The starting design was a 71-residue helical minibinder against the protein export ATPase SecA from Desulfosporosinus metallidurans, possibly just one domain of it. All structures and binding outcomes here were computed, and none was measured.

Target sequence: MIAAEINTIRHQAGKILLAGAIEIGRPLKEAKDLLPYGEWGKWLKESVSYSQRTAERLMQFCEEYGTKLLASPDSDGNPNSSPVTNLTYTQALILLGIPEEEREEFIAEHDVETMTKLELQQAVKDRDQAIREKKDLQKDLNLKSSELTQLTTQNKSPEQTFLPLMMWTRYLMNSCTKDC

Starting design: MKAFLSIMDNLSKPMKLEALKQLLSDPDANDDEDYNQMIDWGKNRFSEEELKQAFEENGAGDRYEAYKRSR

In silico complex, binder last:
């Protein structure tokens, strides 16, 4: 099928591009760590001819995906099973909007490898919206719970509820001492 | 930009075009010189129509036209 062939080409090209970005990002991070403050931008332009924007993206991909993507098959011969090993450049770019620790769960839930760019962008947007809505609902629940607790306490008379044990103990001890 | 273009030079022409489109999908990683380098690289490898379409599909059509005006 012509569509399947085109999708395979797009996927393979994207994987190669992401892998290359990560492999270049690693030595860029090392060079940045070794250079004095203020020397980084000069070094980029003069030594490797990268823009600062490009170098930042390469290092970002290395930081966000490098541990898992660069993991070789282990000595057992098993392939690297991390779901990020099948991402294209564009998929990896979109998934930067999801915290690193949550990406594997997200990829498993949504079958990211088969999604279009637009579908993946929408799925990330929907996740962000759901998180915001959950946070707002939890905030409202907490406020209403506090308000209910206050109203319940006011209706039941505070002096019945909050006599300190220490004041009771001290009161009883003083009365006992005077009688003796 | 040269590191991406060097990686891409090892690809078949259809794969080169798809890789270019994915780089273009990341406008925050590209400054004006990066776009110029991509066009310089692509004009010797693709037709003008292919290259222009790749830039327009990814919201970079204005950059492509700016390059042509400066040449």
């Amino acid at each position: 099928m012509i569509a399947a062939e085109i999708n395979t080409i797009r996927h393979q090209a994207g994987k190669i591009l992401l892998a290359g970005a990560i492999e270049i990002g690693r030595p860029l991070k090392e060079a940045k760590d070794l250079l004095p403050y203020g020397e980084w931008g000069k070094w980029l332009k003069e030594s490797v001819s990268y823009s600062q924007r490009t170098a930042e993206r390469l290092m970002q991909f290395c930081e966000e995906y490098g541990t898992k993507l660069l993991a070789s098959p282990d000595s057992d011969g098993n392939p690297n099973s991390s779901p990020v090993t099948n991402l294209t450049y564009t998929q990896a770019l979109i998934l930067l909007g999801i915290p690193e620790e949550e990406r594997e769960e997200f990829i498993a839930e949504h079958d990211v490898e088969t999604m279009t760019k637009l579908e993946l962008q929408q799925a990330v947007k929907d996740r962000d919206q759901a998180i915001r809505e959950k946070k707002d609902l939890q905030k409202d629940l907490n406020l209403k719970s506090s308000e209910l607790t206050q109203l319940t306490t006011q209706n039941k008379s505070p002096e019945q509820t909050f006599l300190p044990l220490m004041m009771w103990t001290r009161y009883l001890m003083n009365s006992c001492t005077k009688d003796c | 930009m040269k590191a991406f273009l060097s990686i891409m030079d090892n690809l078949s022409k259809p794969m080169k075009l798809e890789a270019l489109k994915q780089l273009l999908s990341d406008p925050d990683a590209n400054d004006d010189e990066d776009y110029n380098q991509m066009i310089d690289w692509g004009k010797n490898r693709f037709s003008e129509e292919e290259l222009k379409q790749a830039f327009e599909e990814n919201g970079a059509g204005d950059r492509y036209e700016a390059y042509k005006r400066s040449r």

The binder's first two helices lay across a largely hydrophobic target surface that included Ile9, Ala13, Ile16, Leu17 and Ala21. The loop after helix 2 and the nearby binder Asp34 made mostly polar contacts around the target's Ser51, Arg53, Thr54 and Arg57. Each trial was built on the best design so far, called the working design.

## Trial 1: Phe4His/Asn30His

Binder Phe4, in helix 1, packed against the target's Leu17, Ala21, Thr54, Leu58 and Tyr89, while the loop residue Asn30 hydrogen-bonded through its backbone to target Arg53. The pair was far superior by the score and became the working design. His4 kept only the Leu17 and Ala21 packing and added a backbone hydrogen bond to target Tyr50. His30 held the same Arg53 bond. These contacts did not explain so large a gain, and neither swap could be credited alone.

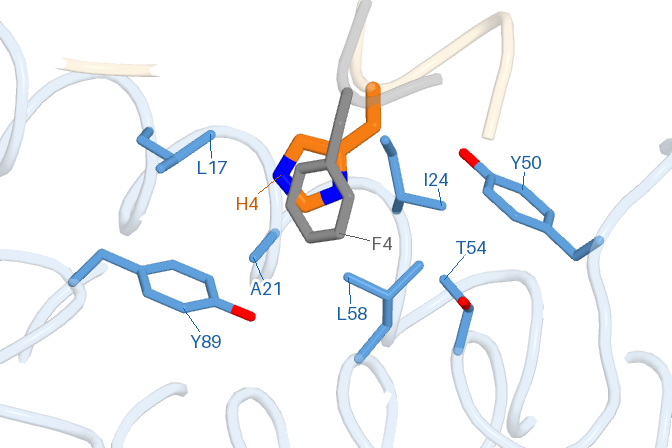
Phe4His, with the old side chain in gray, the new one in orange, and target residues including Leu17, Ala21 and Tyr50 in blue. Each close-up shows one of several predicted models, with close polar atoms joined by dashes; the text counts only contacts that most of the models share.

## Trial 2: Met15Thr/Asp26Gln

In the binder, Met15 of helix 2 touched the target's Ile9, Gln12 and Ala13. The loop residue Asp26 formed a salt bridge with target Arg57, hydrogen-bonded to Tyr89 and packed against Leu93. Computed binding went down sharply, and the variant could not be placed reliably on the target. Threonine has less hydrophobic reach than methionine, and glutamine lacks aspartate's charge, so either loss may have mattered.

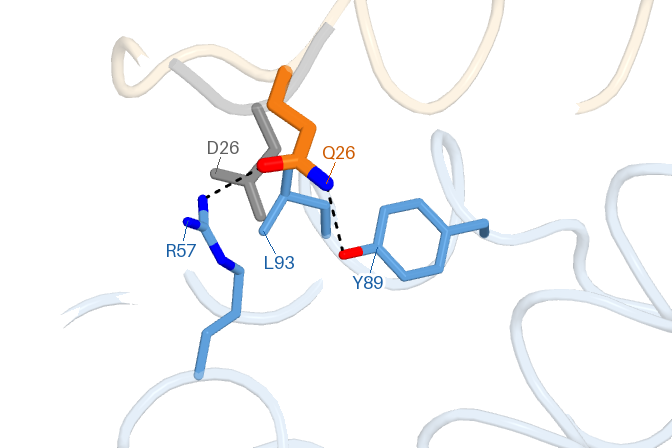
Asp26Gln beside the target's Arg57, Tyr89 and Leu93.

## Trial 3: Ala3Pro

Binder Ala3 sat just ahead of helix 1, against target Tyr50. The variant was predicted to bind more tightly, and Pro3 was carried forward. It still touched Tyr50, while binder His4 lost its packing on target Leu17 and Ala21. With no contact gained, one possible explanation was that proline's ring stiffened the backbone leading into the helix.

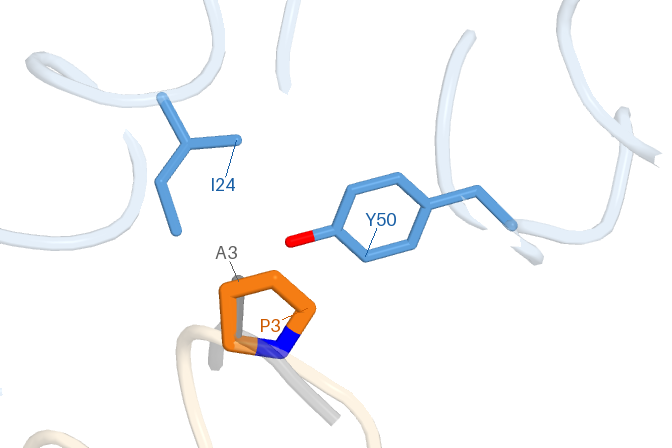
Ala3Pro near the target's Ile24 and Tyr50.

## Trial 4: Glu18Tyr/Ala29Pro

Binder Glu18, in helix 2, lay against target Arg10. In the loop, Ala29 made backbone hydrogen bonds to target Thr54 and packed on Arg57. This combination was inferior by the score. Tyr18 stayed on Arg10, but Pro29 traded the alanine's contacts for a backbone bond to target Arg53. Proline has no backbone NH and may have distorted the loop, though removing an acid beside an arginine could also have hurt.

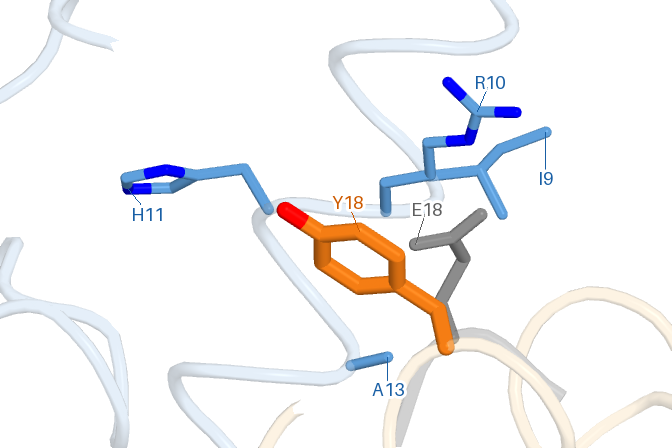
Glu18Tyr with the target's Ile9, Arg10, His11 and Ala13.

## Trial 5: Pro14Asp

Binder Pro14, early in helix 2, touched only target Ile9. Computed binding stayed about level, and the working design kept its proline. Asp14 made the same contact. Both residues suit the first turn of a helix, which may be why they were interchangeable.

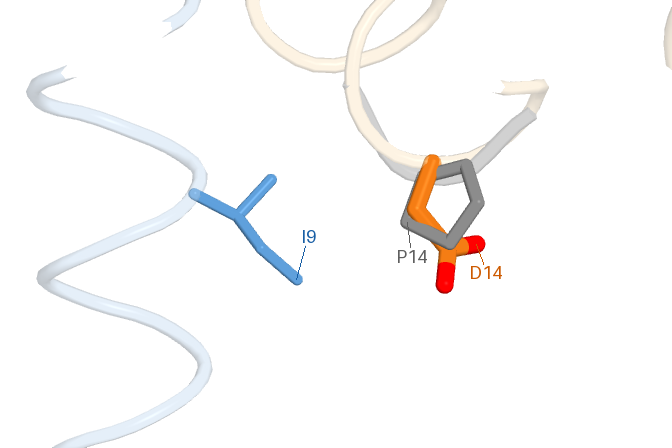
Pro14Asp next to target Ile9.

## Trial 6: Ser25Thr/Asp26Glu

Binder Ser25, late in helix 2, hydrogen-bonded to target Thr90, and Asp26 engaged the target's Arg57, Tyr89 and Leu93. The double swap was predicted to bind more weakly. Thr25 kept its bond and Glu26 kept the salt bridge, but position 26 no longer reached Tyr89, and binder Ala29 lost its backbone-to-backbone bond with target Thr54. The longer acid perhaps fitted poorly despite its charge, although a cost from Thr25 could not be excluded.

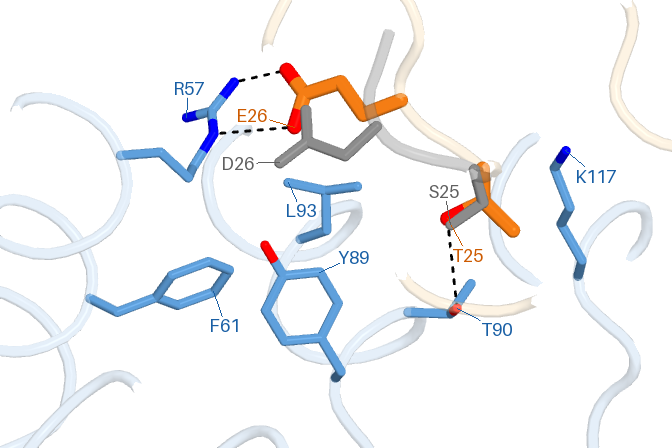
Ser25Thr/Asp26Glu among the target's Arg57, Tyr89, Thr90 and Leu93.

## Trial 7: Pro3His/Gln22Leu

Binder Pro3 rested on target Tyr50, while Gln22, in helix 2, hydrogen-bonded to the target backbone at Arg10, Tyr89 and Thr90. By the score, the result was far inferior. His3 added contacts with target Val48. Leu22 packed on target Ala13 and Leu17 but could make none of glutamine's side-chain bonds, and binder Ser25 let go of target Thr90. Losing that polar network was the likeliest cause, with removal of the helpful proline probably adding to it.

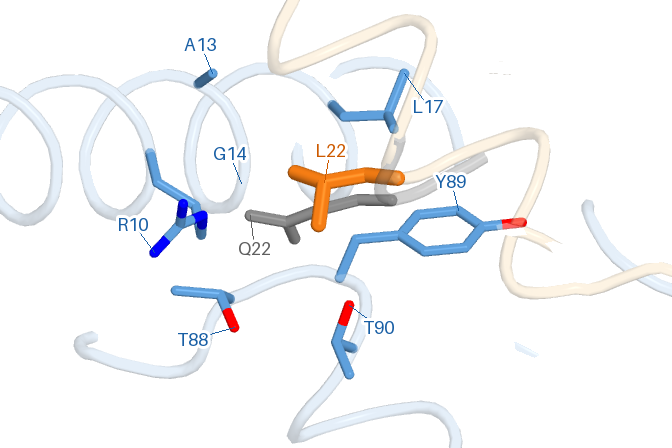
Gln22Leu amid the target's Arg10, Ala13, Leu17, Tyr89 and Thr90.

## Trial 8: Asp28Met

The binder's loop residue Asp28 only grazed target Arg53 and Arg57. Predicted binding was essentially unchanged, so the swap was not kept. Met28 stayed just as peripheral. Despite the nearby arginines, the negative charge here apparently contributed little.

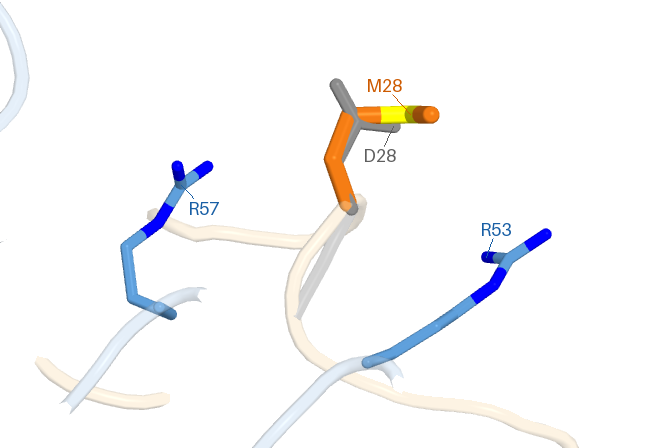
Asp28Met near the target's Arg53 and Arg57.

## Trial 9: Ala19Pro

Binder Ala19, in the middle of helix 2, made only slight contact with target Ala13 and Leu17. The variant was predicted to bind far more weakly, and no dependable binding arrangement emerged. A mid-helix proline interrupts backbone hydrogen bonding, so it probably disrupted the helix that presented binder Met15 and Gln22.

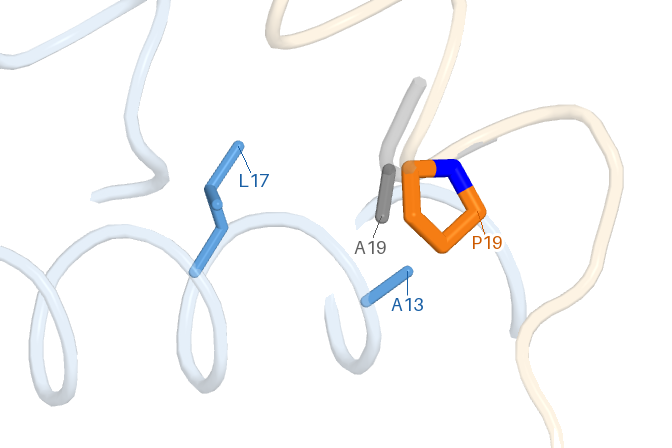
Ala19Pro laid onto the earlier design's pose, beside target Ala13 and Leu17.

## Trial 10: Pro3Val/Glu18Tyr

The binder's Pro3 and Glu18 touched target Tyr50 and Arg10, respectively. With both replaced, computed binding went down. Val3 added packing on target Ile24 and Tyr18 remained on Arg10, but binder Gln22 lost its bond to the Arg10 backbone and gained one to target Thr88. The same Gln22 bond had vanished in trial 4, hinting that the bulky tyrosine disturbed it. Losing Pro3 could equally have explained the decline.

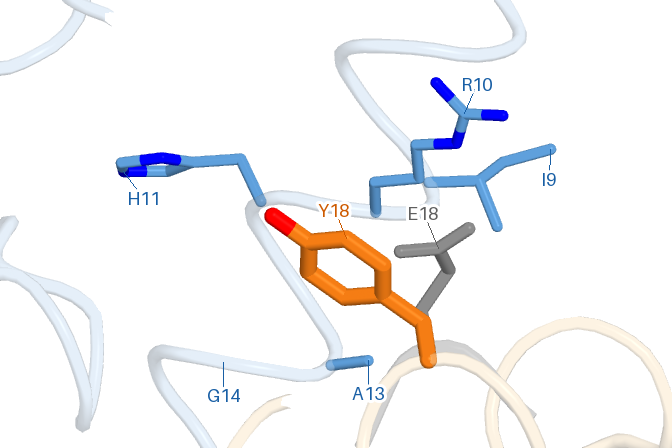
Glu18Tyr alongside the target's Ile9, Arg10, Ala13 and Gly14.

## Trial 11: Glu18Leu/Ala29Met

Binder Glu18 packed on target Arg10, and Ala29 lay against target Thr54 and Arg57. These swaps left the design inferior by the score. Leu18 also reached target Ile9, while Met29 kept its backbone bonds and added packing on target Thr54 and Leu58. More contact thus brought no predicted benefit. Every loss of Glu18 had now accompanied a decline, suggesting a preference for an acid near Arg10, though it was never swapped alone.

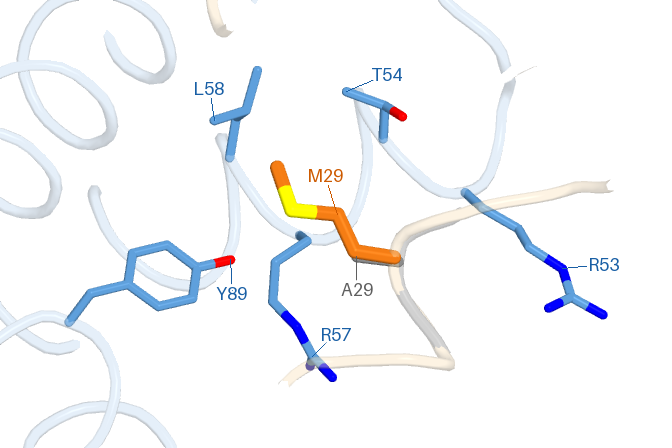
Ala29Met with the target's Thr54, Arg57 and Leu58.

## Trial 12: Ala29Thr

Binder Ala29 touched target Arg57 and bonded to Thr54, in part backbone to backbone. The variant was about equal by the score, and alanine stayed. Thr29 kept the Arg57 packing and one Thr54 bond but lost the backbone-to-backbone one. That bond therefore seemed dispensable, making its loss a weak explanation for trials 4 and 6.

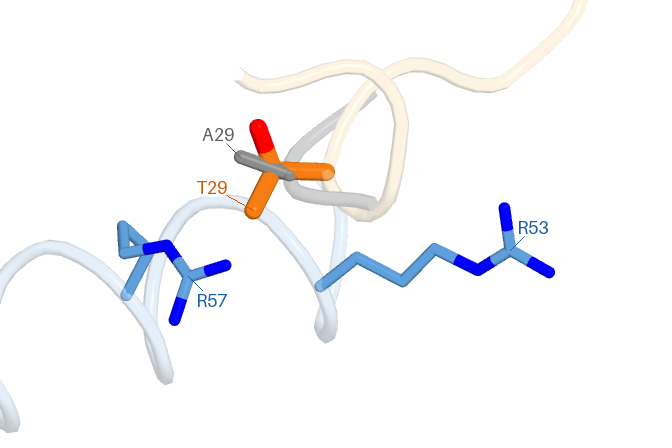
Ala29Thr beside the target's Arg53 and Arg57.

## Trial 13: His4Phe/Leu23Phe

By now binder His4 merely brushed the target's Ile24, Tyr50 and Thr54, while Leu23, in helix 2, packed on target Tyr89. Computed binding went up, and this became the working design. The restored Phe4 settled against the target's Leu17, Gly20, Ala21, Ile24 and Leu58, and Phe23 stayed on Tyr89. Better filling of the hydrophobic patch was a plausible reason, but either ring could have supplied the gain. The result also hinted that His30 had driven trial 1.

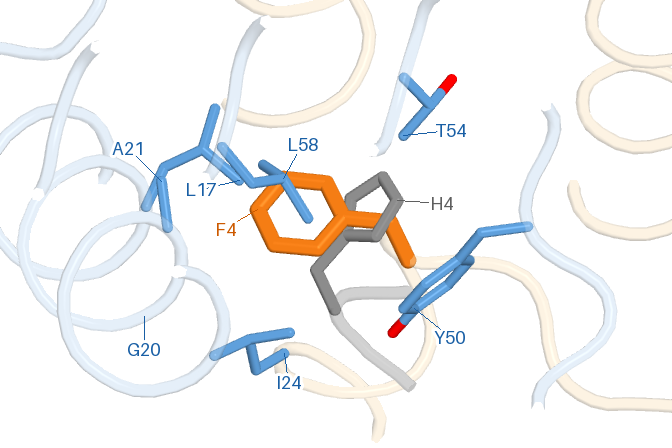
His4Phe among the target's Leu17, Gly20, Ala21, Ile24 and Leu58.

## Trial 14: His30Tyr/Asp34Gln

Binder His30 bonded through its backbone to target Arg53, and Asp34, in helix 3, hydrogen-bonded to target Ser51 and Thr54. Computed binding dropped steeply. Tyr30 retained the Arg53 bond, while Gln34 bonded to Thr54 and the backbone of Ser51. Binder Asp26 also stopped packing on target Tyr89. A short, charged aspartate may have suited the two hydroxyls better, but such modest contact changes did not account for the size of the drop or separate the swaps.

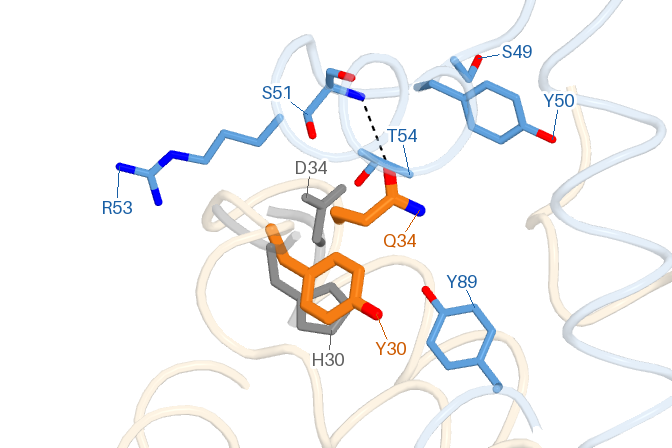
His30Tyr/Asp34Gln near the target's Ser51, Arg53, Thr54 and Tyr89.

## Trial 15: Phe4Glu

Binder Phe4 filled the patch formed by the target's Leu17, Gly20, Ala21, Ile24 and Leu58. With glutamate there, the design was predicted to bind more weakly, and Phe4 stayed. Glu4 made only marginal contact with target Ile24 and Thr54. A charged side chain was probably a poor match for this nonpolar surface, where the largely neutral histidine ring had been tolerated.

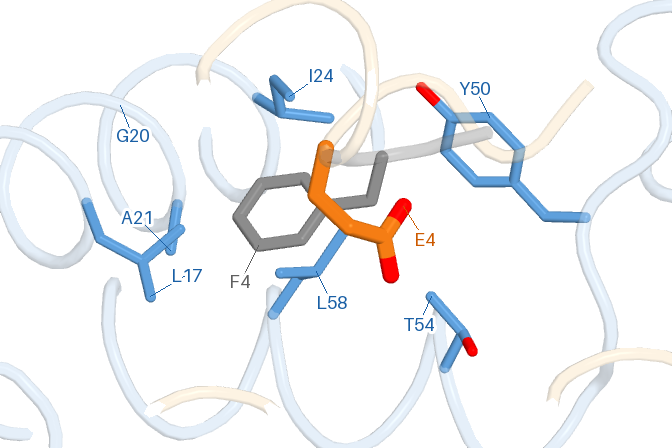
Phe4Glu with the target's Leu17, Ala21, Ile24, Thr54 and Leu58.

## What the predictions favored

The best design came from trial 13 and carried Ala3Pro/Leu23Phe/Asn30His relative to the start. It was far superior to that start by the score, with a confidently modelled interface.

Final design: MKPFLSIMDNLSKPMKLEALKQFLSDPDAHDDEDYNQMIDWGKNRFSEEELKQAFEENGAGDRYEAYKRSR

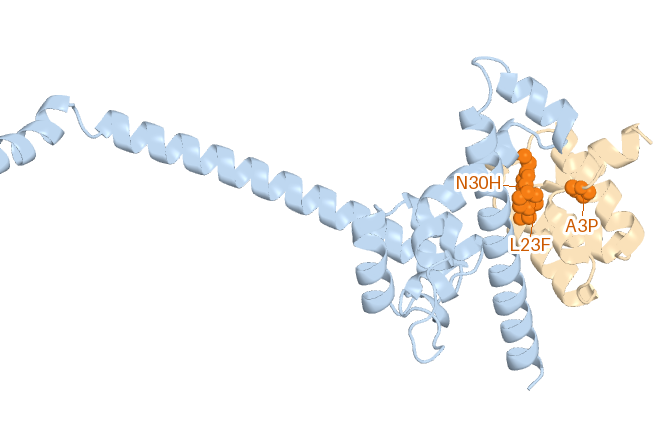
The final complex, with the target in pale blue, the binder in pale orange and side chains that differ from the start as orange spheres.

The predictions favored hydrophobic cover for the target's Ile9-to-Ile24 stretch, supplied by binder Phe4, Ile7, Met8, Leu11 and Met15, with Phe23 against target Tyr89. Proline was preferred at binder position 3, the only gain traced to a single swap.

Alongside that packing, the favored designs kept specific polar groups: binder Gln22 for the target backbone, Ser25 for target Thr90, Asp26 for target Arg57 and Tyr89, and Asp34 for target Ser51 and Thr54. They also kept binder Glu18 near target Arg10 and His30 by target Arg53. All these preferences rested on paired swaps and were correspondingly less certain.

Binder positions 14 and 28 tolerated the replacements tried, as position 29 did threonine. The predictions argued against an acid at binder position 4, a proline in the middle of helix 2, and trading well-placed polar side chains for longer or greasier ones, even when those touched more of the target.